The target is a DUF1450 domain-containing protein from unclassified Candidatus Arthromitus.

Target sequence: MKKIDICESNFALGTDKVVEELEKSNEFEVEVHGCLGYCGECCESLFVLLDGKMIAADSPEKLLEEINNNK

Starting minibinder: SSSSGSYTIREVRRNLGRIIYRNAEKLLKIVKSGKLDEKRRKRIKKVAKIMEKTIEENGLDERLKRLVRRIIRLLD

A model of the two together, with the target as the first chain:
């Protein structure tokens, strides 16, 4: 099972919908963190860490596509 | 909750106003720094518009909405 790590700052950008979809699939273990330690990146783009790899996008819909393309 | 440093979606939603405020302050500092190329500027503008929508959908404070709109105007 692959791991998804999400910064809570990204919830300001609508990633709650992404988390909901990821949890439905049962393919991922999803964890939300207070801070992933990268200034600026957390608040200016939507991203997750997929097994430690940064996957970024310009919208929640594109982020979900990118996650599925890289799983 | 199982491990330290993790949050539930419900907990995040309870703190959404503070999360957005912190994000908006960071973005404002970046915009004022003057170190923005066109790609970063457009990305931050998109992000700020998404935050404005989130504020509206959740009925959050008007001061927060004005702060986010200020960021958008500086990027125009």
């Amino acid at each position: 099972m692959k791991k998804i790590d999400i910064c809570e700052s990204n919830f300001a950008l609508g990633t709650d919908k992404v988390v909901e979809e990821l949890e439905k699939s049962n393919e991922f273990e999803v964890e939300v963190h207070g801070c992933l330690g990268y200034c600026g990146e957390c608040c200016e783009s939507l991203f997750v860490l997929l097994d430690g790899k940064m996957i970024a996008a310009d919208s929640p819909e594109k982020l979900l596509e990118e996650i599925n393309n890289n799983k | 909750s199982s491990s330290s440093g993790s949050y539930t979606i419900r907990e995040v939603r309870r703190n959404l106003g503070r999360i957005i405020y912190r994000n908006a302050e960071k973005l404002l500092k970046i915009v004022k720094s003057g170190k923005l190329d066109e790609k970063r500027r457009k990305r931050i503008k998109k992000v700020a518009k998404i935050m404005e929508k989130t504020i509206e959908e959740n009925g959050l404070d008007e001061r927060l909405k004005r702060l986010v709109r200020r960021i958008i105007r500086l990027l125009d």

All structures and binding outcomes here are computed predictions, with no affinity measurements behind them.

## Round 1

Val12→Tyr + Lys26→Tyr leaves predicted affinity about the same. Tyr12 keeps valine's contact with target Phe11, hydrogen-bonds to its backbone and reaches target Asp16. Tyr26 extends lysine's contact with target Cys43 to Gly40 and Glu44, hydrogen-bonding to the latter. The extra contacts bring no net benefit, and the starting design remains the incumbent, the best so far.

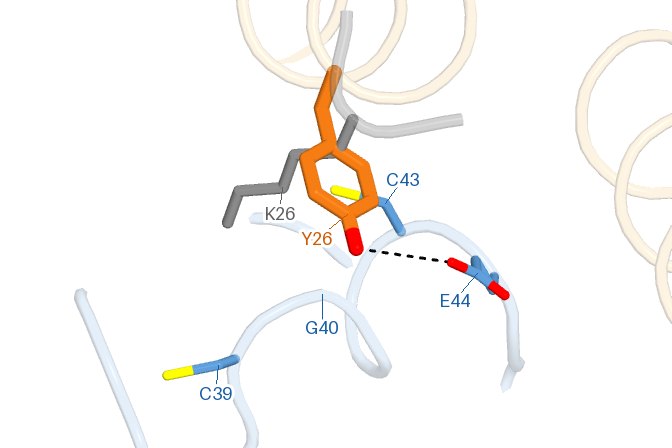
Lys26→Tyr near target Cys39, Gly40, Cys43 and Glu44, with the old side chain gray, the new one orange and target residues blue. Throughout, dashed lines are the polar contacts of just the one model drawn; the text counts only contacts that most of the models share.

## Round 2

With Ile50→Leu, predicted binding is stronger. Both side chains rest against target Leu13 from the binder's second helix. They are equally large and hydrophobic, so the gain may come from shape: leucine branches farther from the backbone and generally suits a helix better. Leu50 joins the incumbent.

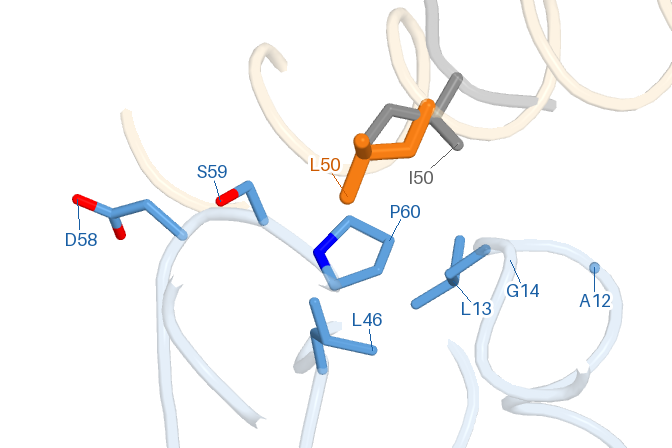
Ile50→Leu beside target Leu13, Leu46 and Pro60.

## Round 3

Ser6→Ala + Lys46→Arg makes no appreciable difference to predicted binding. In the binder's N-terminal loop, alanine gives up serine's contact with target Glu31. On the second helix, arginine preserves lysine's positive charge and its salt bridge to target Asp58. Neither replacement is kept.

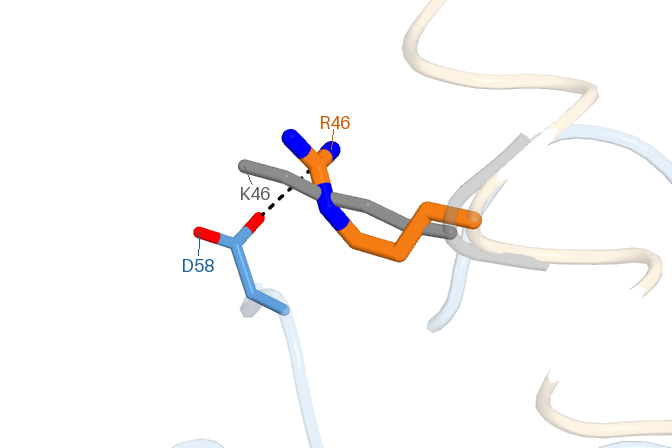
Lys46→Arg with target Asp58.

## Round 4

After Asn23→Lys + Arg43→Lys, predicted affinity holds steady. Lys23, on the first helix, trades asparagine's hydrogen bonds with target Ser9 for one to the target's Cys43 backbone and a contact with its Leu13. Lys43 loses arginine's salt bridge and hydrogen bond to target Glu44. Gains and losses may offset each other, and the incumbent stands.

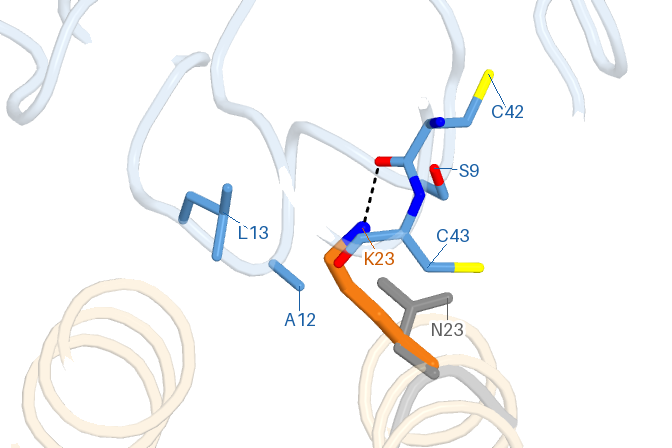
Asn23→Lys among target Ser9, Leu13 and Cys43.

## Round 5

Asn23→Gln yields essentially unchanged predicted binding. The longer amide still touches target Ser9, but loses the hydrogen bonds to it and the contact with target Cys43. Binder Met51 meanwhile reaches target Leu13, perhaps compensating. The incumbent retains Asn23.

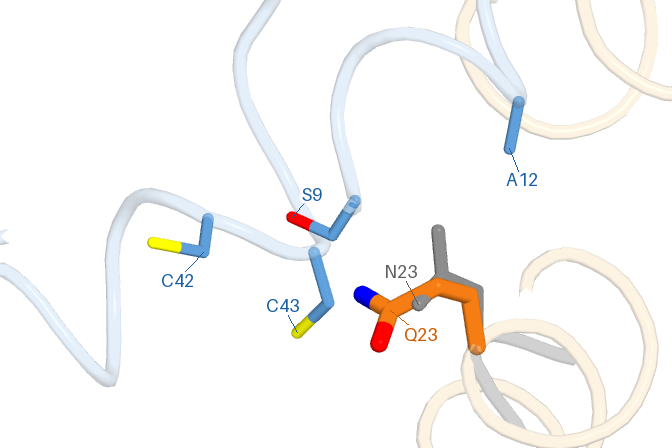
Asn23→Gln near target Ser9, Ala12 and Cys43.

## Round 6

Predicted affinity is similar with Lys26→Asn. Lysine's long chain lies against target Cys43, which the shorter asparagine only grazes. This first-helix contact seems to contribute little, and the replacement is set aside.

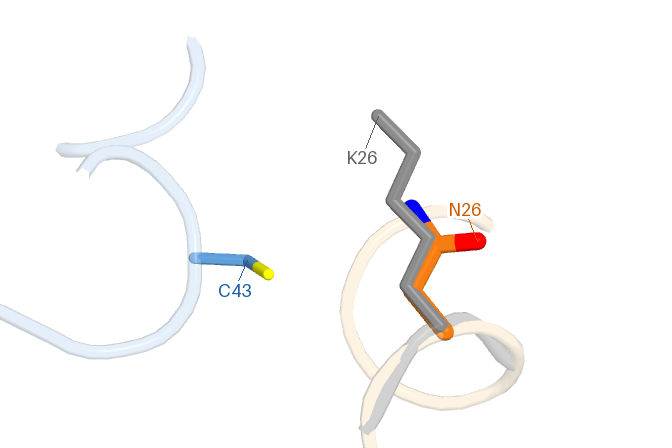
Lys26→Asn opposite target Cys43.

## Round 7

The Leu50→His variant is expected to be a much weaker binder. Leucine meets target Leu13, whereas with histidine the binder has no reliably modelled placement, so its contacts cannot be interpreted. A polar, rigid ring is plausibly a poor partner for this hydrophobic spot. Leu50 stays.

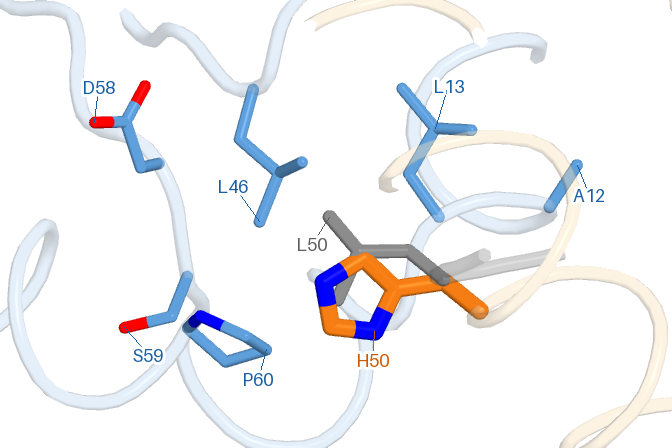
Leu50→His near target Leu13, Leu46 and Pro60.

## Round 8

Arg43→Lys, now alone, leaves the modelled interface about as good as before. Arginine forms a salt bridge with target Glu44 and hydrogen-bonds to its backbone, while lysine merely brushes target Glu44 and Ser45. These bonds appear dispensable, possibly because binder Arg40 also pairs with that glutamate. The incumbent is unchanged.

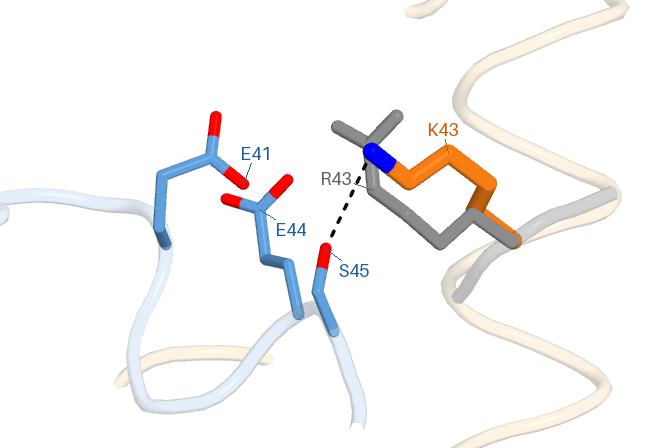
Arg43→Lys beside target Glu44 and Ser45.

## Round 9

With Ser6→Ile + Ile20→Val, the modelled interface improves. Serine touches Glu31 on a target strand, and the larger, nonpolar isoleucine covers target His33 as well. Val20, on the first helix, maintains isoleucine's contact with target Ala12 using less bulk. Either replacement could be responsible, and both enter the incumbent.

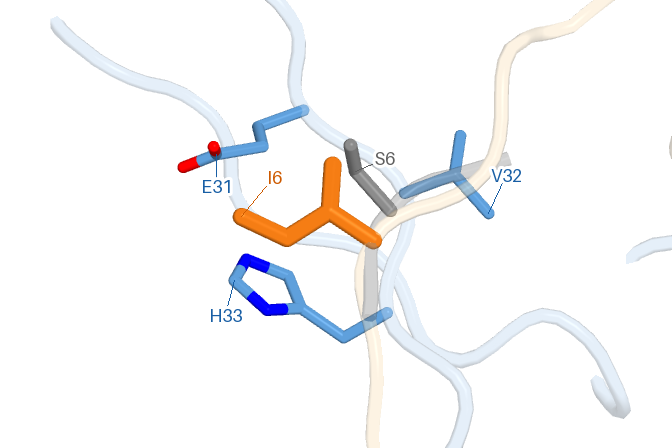
Ser6→Ile along target Glu31, Val32 and His33.

## Round 10

Met51→Lys makes predicted affinity far lower. Like methionine, lysine reaches from the second helix to target Ala12 and Leu13, and it adds a hydrogen bond to the target's Cys43 backbone. However, binder Arg22 loses its salt bridge to target Glu8. Placing a charge among nonpolar groups probably costs more than the new bond repays, and Met51 is retained.

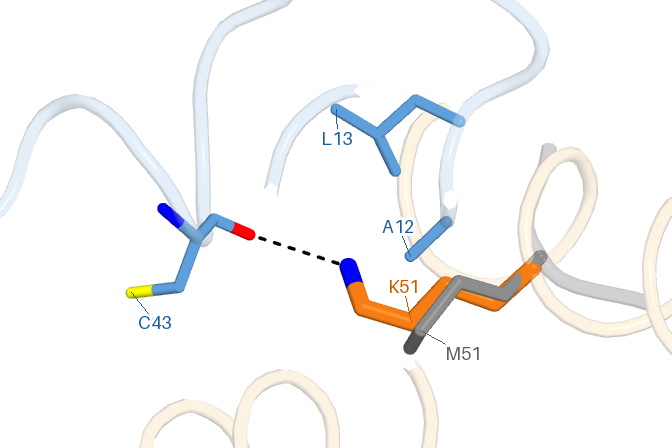
Met51→Lys with target Ala12, Leu13 and Cys43.

## Round 11

Predicted binding is much weaker after Val12→Lys. Valine's hydrophobic contact with target Phe11 gives way to a salt bridge with target Asp16, and the binder shifts. Binder Gly5 and Tyr7 lose their backbone hydrogen bonds to target Gly34 and Val32, respectively. The new charge pair seems a poor exchange for this anchoring, so the incumbent keeps valine.

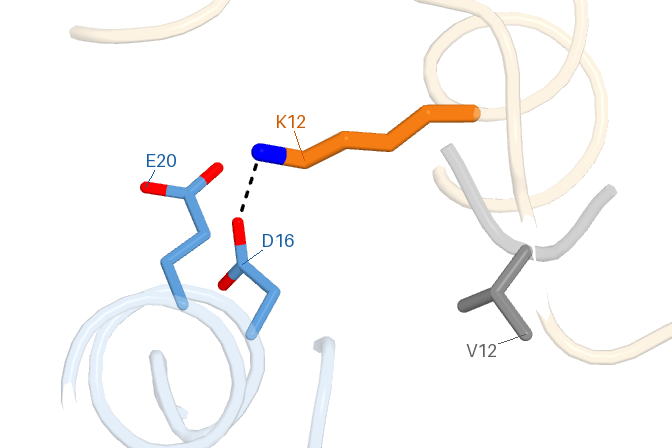
Val12→Lys near target Asp16 and Glu20, with the old binder laid onto the new pose.

## Round 12

With Leu16→Trp, the modelled interface deteriorates sharply. Tryptophan retains leucine's contact with target Phe11, hydrogen-bonds to its backbone and touches target Asp16. These contacts do not explain the loss, though the bulky ring may fit poorly between the binder's first helix and the target. Leu16 remains.

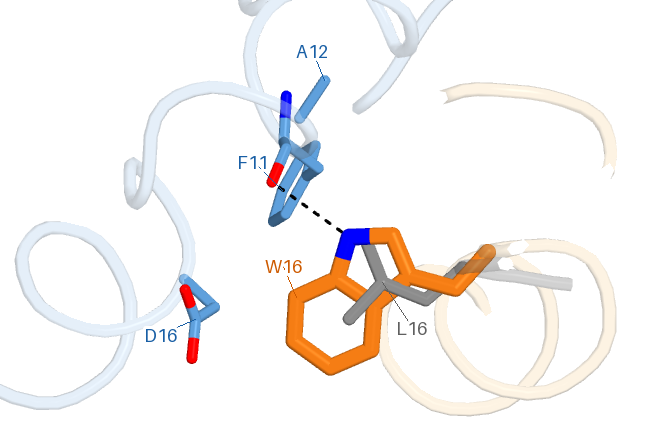
Leu16→Trp against target Phe11, Ala12 and Asp16.

## Round 13

Asn23→Gln, tried again on the current incumbent, gives higher predicted affinity. Glutamine loses asparagine's bond to the target's Ser9 backbone and its contact with target Cys43, but this time hydrogen-bonds to the serine side chain and reaches target Ala12. Since round 5 the binder has acquired Ile6 and Val20, and the smaller neighbour at position 20 may let glutamine settle differently. Gln23 is carried forward.

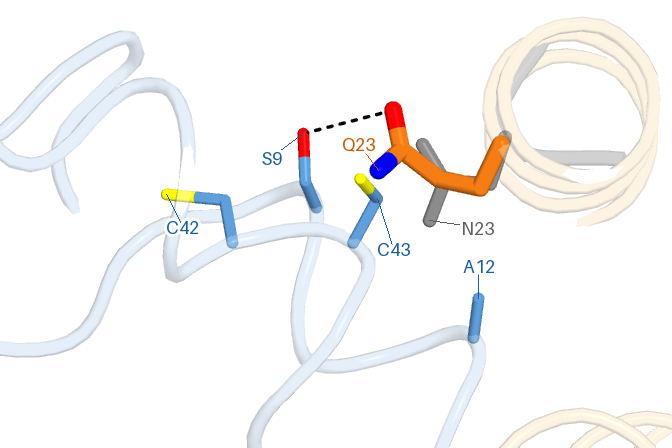
Asn23→Gln beside target Ser9, Ala12 and Cys43.

## Round 14

The reversal Leu50→Ile lowers predicted affinity. Isoleucine still meets target Leu13 and adds target Ser59, but binder Thr54 loses a hydrogen bond to the target's Gly14 backbone. As in round 2, leucine's shape appears to suit this site better, and it stays.

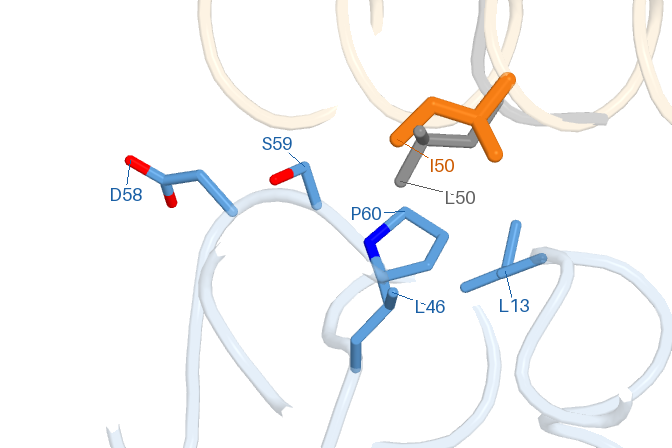
Leu50→Ile among target Leu13, Ser59 and Pro60.

## Round 15

Leu27→Gln + Thr54→Ser is expected to make a far weaker binder. At position 27, a nonpolar contact with target Cys43 becomes a hydrogen bond to its backbone. Ser54 lacks threonine's methyl group and loses the hydrogen bonds to the target backbone at Ala12 and Gly14. Binder Arg22 and Gln23 also lose their bonds to target Ser9. The two replacements' effects cannot be separated, and both are discarded.

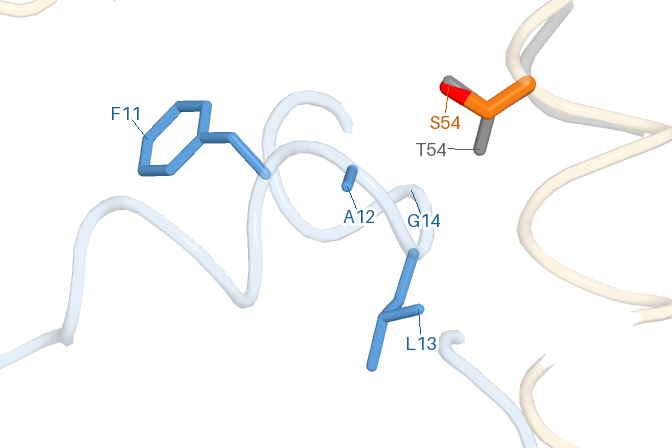
Thr54→Ser near target Phe11, Ala12 and Gly14.

## Round 16

Gly5→Pro + Val47→Ala brings stronger predicted binding. Proline preserves glycine's backbone hydrogen bond to target Gly34 and may stiffen the binder's loop. Alanine gives up valine's contact with target Leu13 but still touches target Glu44, and its small, helix-favoring side chain may let the second helix sit more comfortably. The pair joins the incumbent, with their separate contributions unknown.

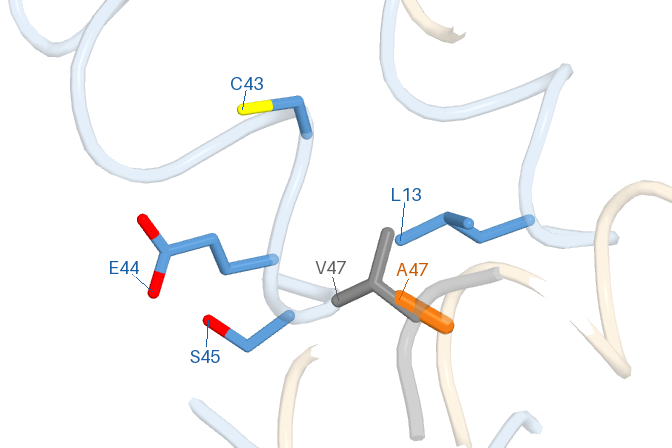
Val47→Ala near target Leu13 and Glu44.

## Round 17

With Ser1→Gly + Val12→Leu, predicted affinity is much lower. Position 1 makes no lasting target contact before or after. Leu12 keeps valine's contact with target Phe11 but not with Glu8, and the binder's loop loses its backbone hydrogen bonds to target Val32 and Gly34. The resemblance to round 11 suggests position 12 as the cause, although bulk alone cannot explain it, since tyrosine was tolerated in the round 1 pair. The incumbent stands.

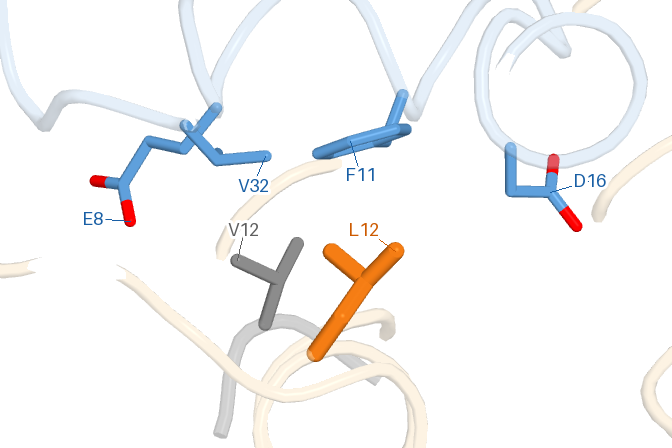
Val12→Leu among target Glu8, Phe11 and Val32.

## Round 18

The modelled interface deteriorates with Tyr7→Trp. Tryptophan preserves the backbone bond to target Val32 and adds a hydrogen bond to target Glu8. It loses tyrosine's contact with target Gly34, however, and binder Ile6 no longer touches target His33. The larger ring may disturb the loop's fit along the strand, and Tyr7 is kept.

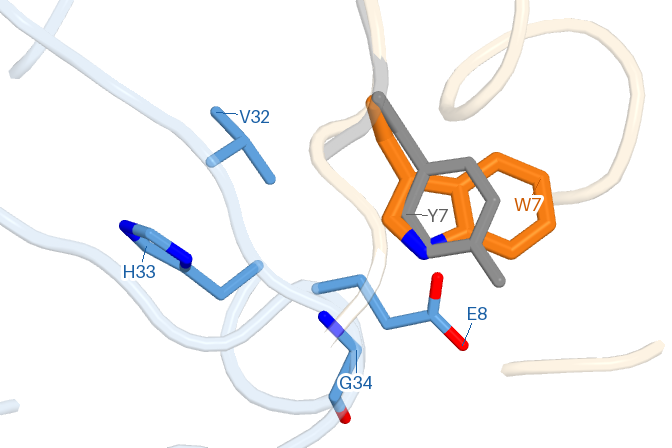
Tyr7→Trp beside target Glu8, Val32, His33 and Gly34.

## Round 19

Leu16→Phe + Glu57→Ser results in far weaker predicted binding. Phenylalanine keeps leucine's contact with target Phe11 and extends to target Asp16, as tryptophan did. Serine removes the second helix's salt bridge to target Lys17. Round 12 makes the aromatic ring a likely contributor, but the lost charge pair may matter too. Neither replacement is adopted.

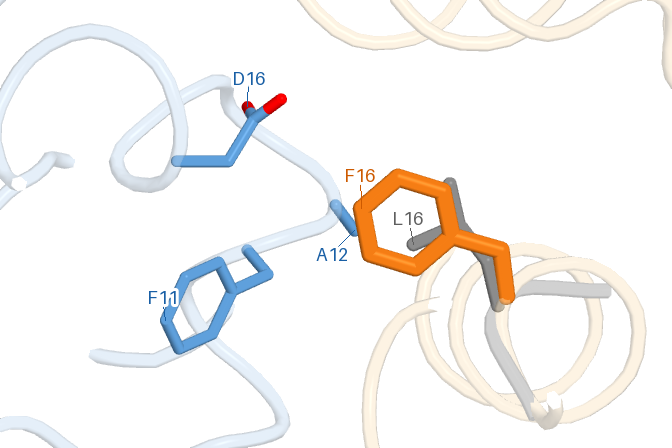
Leu16→Phe against target Phe11, Ala12 and Asp16.

## What the target favors

The best design is the incumbent from round 16, carrying Gly5→Pro + Ser6→Ile + Ile20→Val + Asn23→Gln + Val47→Ala + Ile50→Leu. Its interface is modelled with confidence, and it is expected to be a much stronger binder than the starting design.

Final sequence: SSSSPIYTIREVRRNLGRIVYRQAEKLLKIVKSGKLDEKRRKRIKKAAKLMEKTIEENGLDERLKRLVRRIIRLLD

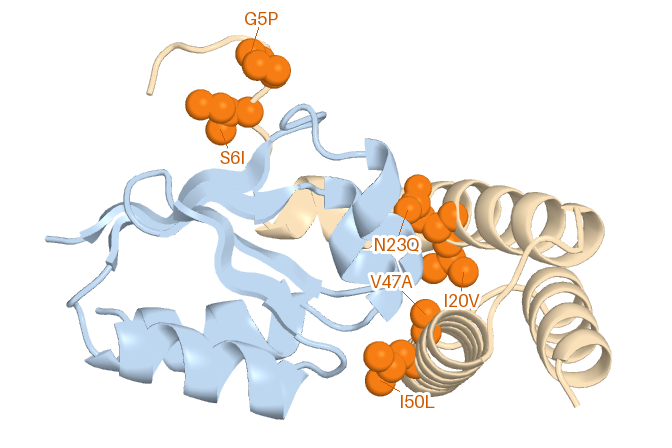
The final complex, with the target pale blue, the binder pale orange and side chains that differ from the start as orange spheres.

The predictions favor a snug, mostly aliphatic surface against target Phe11, Ala12 and Leu13, supplied by binder Val12, Leu16, Leu50 and Met51. The smaller Val20 and Ala47 fit alongside, though each was tested only in a pair. Binder Pro5, Ile6 and Tyr7 lie along target Glu31 to Gly34, where the loop's backbone hydrogen bonds appear worth preserving.

Among the binder's polar residues, glutamine is favored at position 23, facing target Ser9, in a design carrying Ile6 and Val20. Thr54 hydrogen-bonds to the target's Ala12 backbone. Positively charged binder residues at 13, 22, 40 and 46 meet target carboxylates, while binder Glu57 meets target Lys17. Binder positions 26 and 43 look tolerant of change.

The predictions argue against lysine at binder positions 12 and 51, histidine or isoleucine at 50, and tryptophan at 7 or 16. Leucine at 12, phenylalanine at 16 and the combination of Gln27 with Ser54 are also suspect. On this target, an extra hydrogen bond or salt bridge does not appear to repay a disturbed hydrophobic fit.